# Shaping a nanobody against a KTSC domain protein

The target is a KTSC domain-containing protein from unclassified Acidobacteriota.

Target sequence: MTAATPAHVEYVGFRATVTRREYTLRVRQGVDAEDFTLVIPNEAFLAHRARYQDAPEICYLKLQRELAASPGTRPARLLSVTDQDLEEYRVAHAPKSPGRAKTPPSQAPPAR

Starting nanobody: EVQLVESGGGLVQAGGSLRLSCVASGIIGSDNTMAWYRQPPGNERDWVATIGPIGTLYADSVKGRFTVSRDNAKNTLYLQMNSLEPEDTATYYCWDSRNKIWGQGTLVTVSS

Co-folded model of the target and the binder:
């Protein structure tokens, strides 16, 4: 039995449509490769809820949560980055975020 | 209580290399996600690189030049920066997703 091969992610690229950007991340594990599409609506960028330069990391973090939430099962190949995902990213990474406003130590399991 | 301390910043000539370290005061764990960010003078913080259980990801502006890694025995996150350009001048911060904390930052100045 082969020892468990660590998964690793490659950012393949994105495609823009009139309503959304679709980011492709490829997960490789051993000889298997699987593409996941993560969707961010154009409005999120226009409304400054996300920056284009952050989108690959936003998508990486979303995919990581989905994979961790379902050990041993496949998450959906098409995933939507939600407003909650974007807000969590902004709050965690805001340059002028008030430090005292972030008090909760732990959270409920991630949303489905 | 986990704290993050970056070190290794300094003045370097364009084309040079520098290695940043981020030491955690508590156990980080190999399944934790950590990242490097940078804030150029007078500008917003920009994402640089992420390392987590599903692999590593890099901003397009640093891909091929920067390498993120970690040493779990030393509770240390590293950023190897090669082929430095003046545009890489910034304060570099490490970030830990589990505890949602930032380090204090380390200044990198790249001169022409």
């Amino acid at each position: 039995m082969t020892a468990a091969t660590p998964a690793h992610v490659e950012y393949v690229g994105f495609r823009a449509t009139v309503t959304r950007r679709e980011y492709t991340l490829r997960v490789r594990q051993g000889v298997d490769a699987e593409d996941f599409t993560l969707v961010i609506p154009n409005e999120a960028f226009l409304a400054h809820r996300a920056r284009y330069q952050d989108a690959p990391e936003i998508c990486y973090l979303k995919l990581q949560r989905e994979l961790a939430a379902s050990p041993g099962t496949r998450p959906a190949r098409l995933l939507s980055v939600t407003d909650q995902d974007l807000e969590e990213y902004r709050v965690a990474h805001a340059p002028k975020s008030p430090g005292r406003a972030k008090t909760p130590p732990s959270q409920a399991p991630p949303a489905r | 209580e986990v704290q993050l301390v970056e070190s290794g910043g300094g003045l370097v000539q364009a084309g040079g290399s520098l290695r940043l370290s981020c030491v955690a005061s508590g156990i980080i764990g190999s399944d934790n996600t950590m990242a490097w960010y940078r804030q150029p003078p007078g500008n917003e913080r920009d994402w640089v690189a992420t390392i987590g259980p599903i692999g590593t990801l890099y901003a397009d502006s640093v891909k091929g030049r920067f390498t993120v890694s970690r040493d779990n025995a030393k509770n240390t996150l590293y950023l190897q920066m090669n082929s430095l350009e003046p545009e890489d001048t910034a304060t570099y911060y490490c970030w830990d997703s589990r505890n949602k904390i930032w380090g204090q930052g380390t200044l990198v100045t790249v001169s022409s």

The target's site combines a helix bearing E57, Y60 and Q64, a strand around V9, and a helical stretch around H93. Numbering is sequential along each chain rather than following an antibody scheme. All structures and binding outcomes here are computed, not measured.

## CDR2 and neighboring positions

What does G55W in the binder's CDR2 do?

Prediction: Computed binding goes down sharply. The backbone of G55 hydrogen-bonds to target Y60, whereas the tryptophan variant cannot be placed reliably. The loop probably needs glycine's small size or unusual backbone freedom.

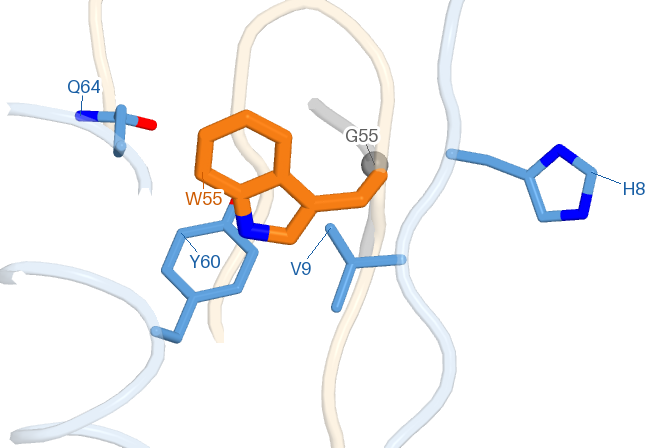
G55W is laid onto the earlier pose near target V9, Y60 and Q64, with the old side chain gray, the new one orange and target residues blue. These views use one predicted model apiece and draw its polar contacts as dashes; the text goes by what most predictions agree on, which may be fewer bonds.

How does I54M, next door, fare?

Prediction: It scores below the working design. I54 pairs its backbone with target V9 and rests against V9, Y60, Q64 and L67. Methionine keeps these contacts and adds L63, while binder D46 gains a hydrogen bond to target Q53. The contacts do not explain the decline, though methionine's flexibility may carry a cost.

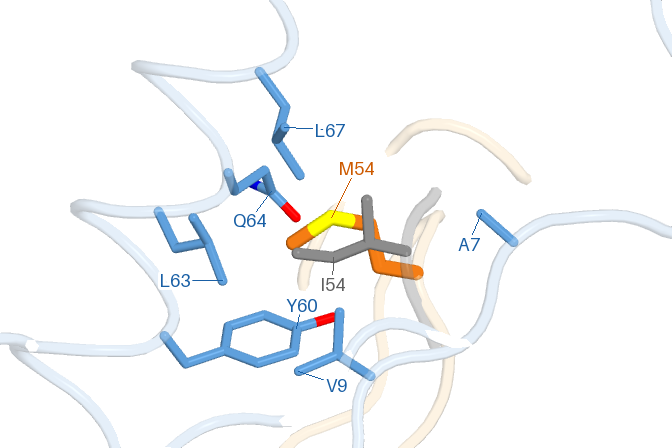
I54M is shown with target V9, Y60, L63, Q64 and L67.

What follows from A35Q in CDR1?

Prediction: The modelled interface deteriorates badly. Alanine only grazes target E57, and with glutamine no dependable binding arrangement emerges. A larger polar group may not fit here.

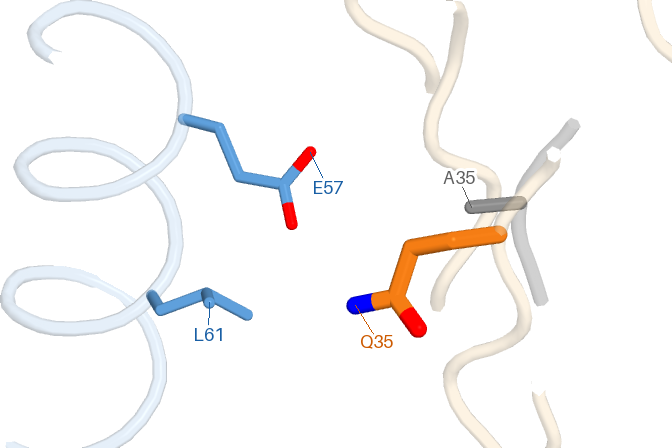
A35Q appears beside target E57 and L61.

What is the effect of L57F in CDR2?

Prediction: Predicted binding is greatly reduced. Leucine nestles against target Y11, P56 and Y60, but the variant's placement is uncertain. Both side chains are hydrophobic, which points to the ring's size or shape as the problem.

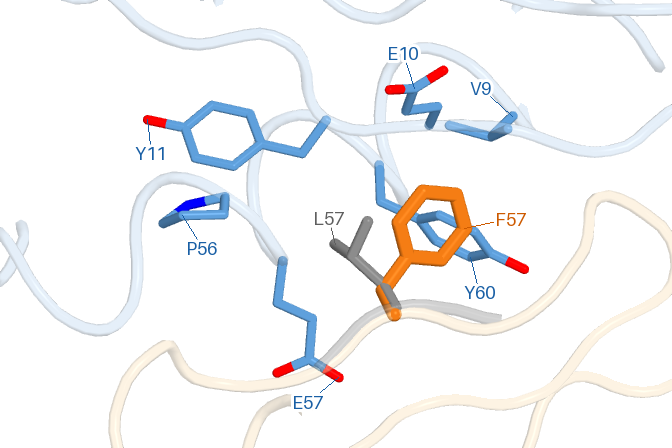
L57F is laid onto the earlier pose near target Y11, P56 and Y60.

## Facing the target's helices

How does W95L in CDR3 compare?

Prediction: The modelled interface improves, and W95L enters the working design. Tryptophan lies against target A92 and H93 and hydrogen-bonds to the A92 backbone. Leucine keeps only the H93 contact, while binder W102 now meets target P95. The smaller side chain may let its neighbors settle, outweighing the lost bond.

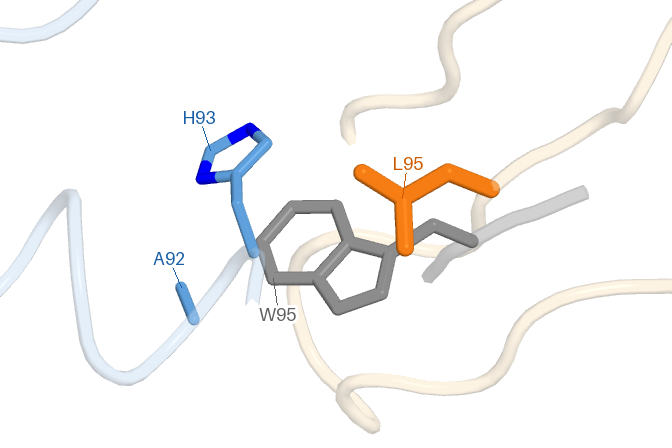
W95L is shown with target A92 and H93.

What happens with T33Y in CDR1?

Prediction: The variant scores far below the working design. Threonine's hydrogen bond to target Q64 gives way to tyrosine packing against L61 and Q64. Both residues carry a hydroxyl, but tyrosine probably holds it too far out to serve the same partner.

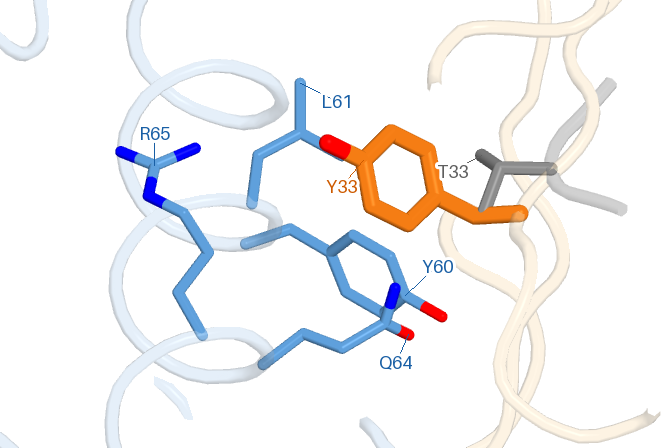
T33Y appears with target Y60, L61, Q64 and R65.

Where does T50Y in CDR2 lead?

Prediction: The modelled interaction gets much weaker. T50 hydrogen-bonds to target E57 and sits against E57 and Y60. The variant finds no convincing position, suggesting that there is too little room for a ring against this helix.

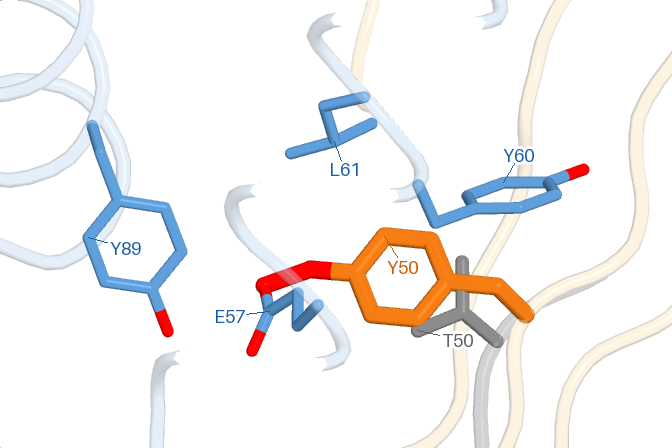
T50Y is shown near target E57, Y60, L61 and Y89.

What comes of swapping isomers with I54L in CDR2?

Prediction: Computed binding goes down. In the working design, I54 now contacts target Y60, L63, Q64 and L67, and leucine does the same, so the partners offer no explanation. Neither leucine nor methionine branches at the beta carbon, and that feature of isoleucine may suit this largely nonpolar patch.

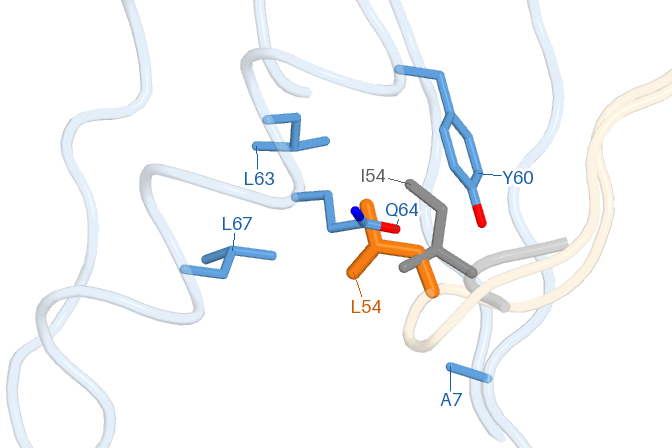
I54L sits among target Y60, L63, Q64 and L67.

What does A35N in CDR1 do?

Prediction: Predicted binding is sharply reduced. Like alanine, asparagine only brushes target E57, but the binder shifts. New hydrogen bonds join binder S97 to target E57 and the I54 backbone to target Y60, and binder W47 trades its packing on E57 for Y11. Meanwhile, binder Y37 loses its packing against target H93, and binder E44 its salt bridge to target R51. Together with A35Q, this suggests that position 35 needs to stay small or nonpolar.

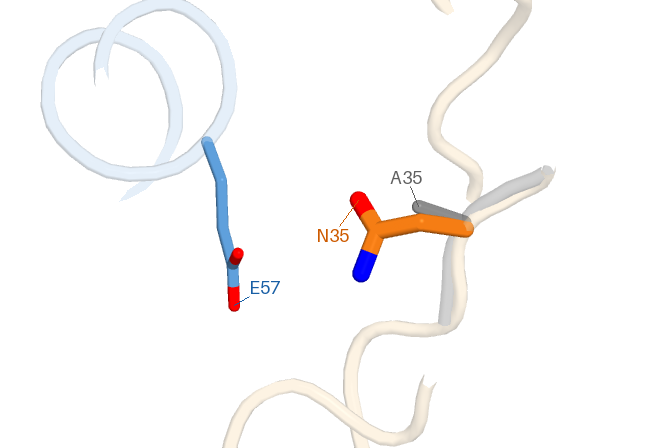
A35N is shown beside target E57, with the old binder laid onto the new pose.

## Across the CDR2 and CDR3 contacts

How does S97T in CDR3 fare?

Prediction: Predicted binding is essentially unchanged, so serine stays. Either residue makes only glancing contact with target A92 and H93, and binder I54 loses touch with target L67. An extra methyl group seems to add little.

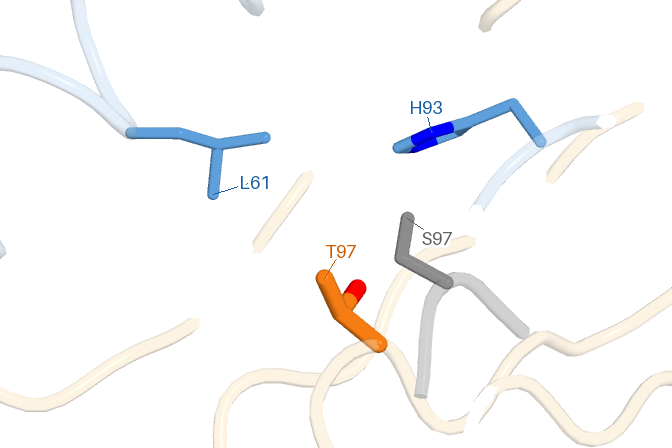
S97T appears near target L61 and H93.

What is the effect of P53A in CDR2?

Prediction: Computed binding goes up, and the edit is kept. Alanine retains proline's packing against target Q64 and adds a backbone hydrogen bond to it. Replacing proline frees a backbone NH and relaxes the loop, either of which could permit that bond. The gain comes although binder I54 and W102 lose their contacts with target L67 and P95, respectively.

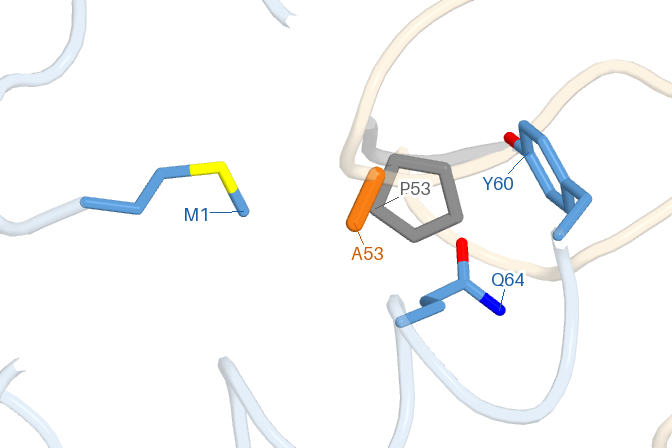
P53A is shown with target M1, Y60 and Q64.

What happens with S97L in CDR3?

Prediction: The modelled interaction gets stronger, and S97L joins the working design. Serine scarcely reaches target A92 and H93, whereas leucine presses against H93. Its longer nonpolar side chain probably spans a gap that threonine cannot.

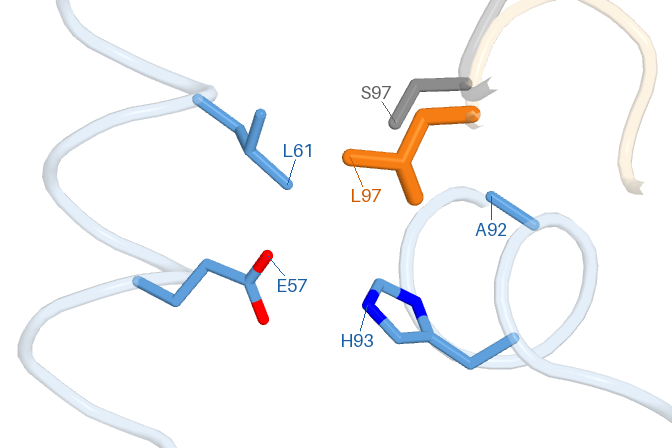
S97L appears with target E57, L61, A92 and H93.

How does T56F in CDR2 compare?

Prediction: It scores below the working design. Threonine skims target V9, while phenylalanine leans on H8 and binder I54 regains its backbone pairing with V9. However, target E10 loses both its packing with binder L57 and its salt bridge with binder K63. Those losses may outweigh the gains along this strand.

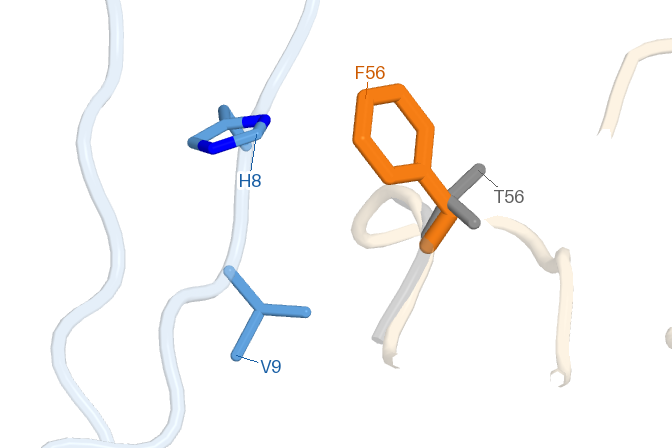
T56F is shown beside target H8 and V9.

What follows from K100R in CDR3?

Prediction: Computed binding holds about level, and lysine remains. Both long, positively charged side chains lie against target V91 and A92, and arginine finds no new partner.

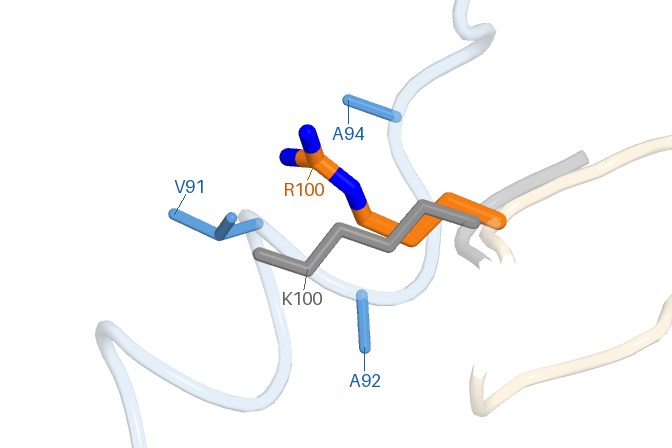
K100R appears near target V91, A92 and A94.

What does G52N in CDR2 do?

Prediction: The modelled interface deteriorates severely. The G52 backbone hydrogen-bonds to target Y60, and the asparagine variant has no trustworthy placement. As at position 55, a side chain may crowd or distort the loop.

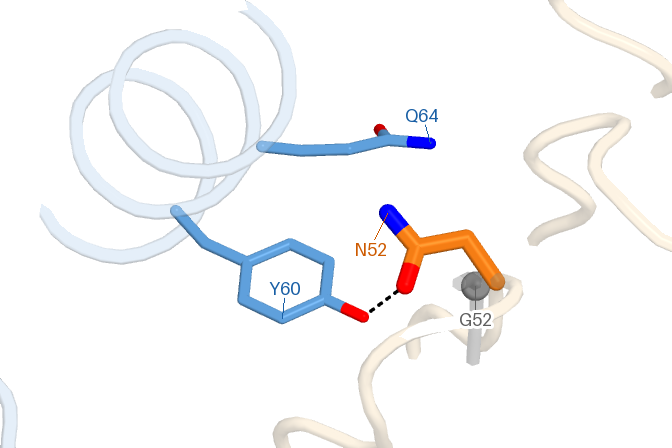
G52N is shown with target Y60 and Q64.

How does T50Y fare with P53A and S97L now present?

Prediction: It again scores far below the working design. Threonine still hydrogen-bonds to target E57 and contacts E57 and Y60, while tyrosine leaves the complex poorly defined. The intervening edits apparently make no room for it.

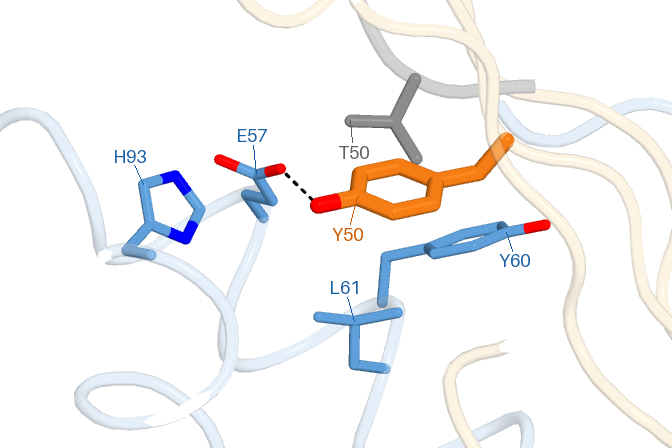
T50Y appears with target E57, Y60, L61 and H93.

## The whole interface

The best design carries P53A, W95L and S97L. It scores far above the starting nanobody, and its interface is predicted with confidence.

Final sequence: EVQLVESGGGLVQAGGSLRLSCVASGIIGSDNTMAWYRQPPGNERDWVATIGAIGTLYADSVKGRFTVSRDNAKNTLYLQMNSLEPEDTATYYCLDLRNKIWGQGTLVTVSS

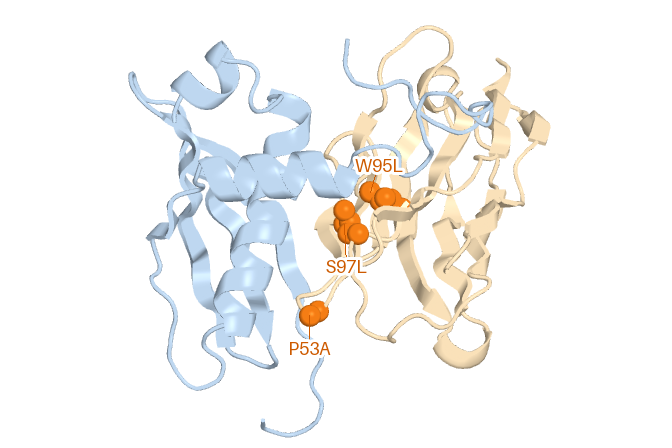
The final complex shows the target in pale blue, the binder in pale orange and the side chains that differ from the start as orange spheres.

Against the target helix bearing E57, Y60 and Q64, the predictions favor compact binder residues. T33 and T50 supply short-reach hydrogen bonds, G52, A53 and G55 bond through their backbones, and A35 stays small. Beside them, hydrophobic shape matters, with isoleucine preferred at 54 and leucine at 57.

Around target H93, the predictions favor leucine at binder positions 95 and 97, while lysine and arginine serve about equally at 100. The framework also contributes: Y37 hydrogen-bonds to target E57, Y89 and H93, W47 and W102 provide packing, and E44 and K63 form salt bridges with target R51 and E10, respectively. No variant tests these framework residues directly.

The edits to avoid, by these predictions, are aromatic rings at binder positions 33, 50, 55, 56 and 57, and amide side chains at 35 and 52. Added bulk helps only at 97, where leucine reaches a surface that serine leaves nearly untouched.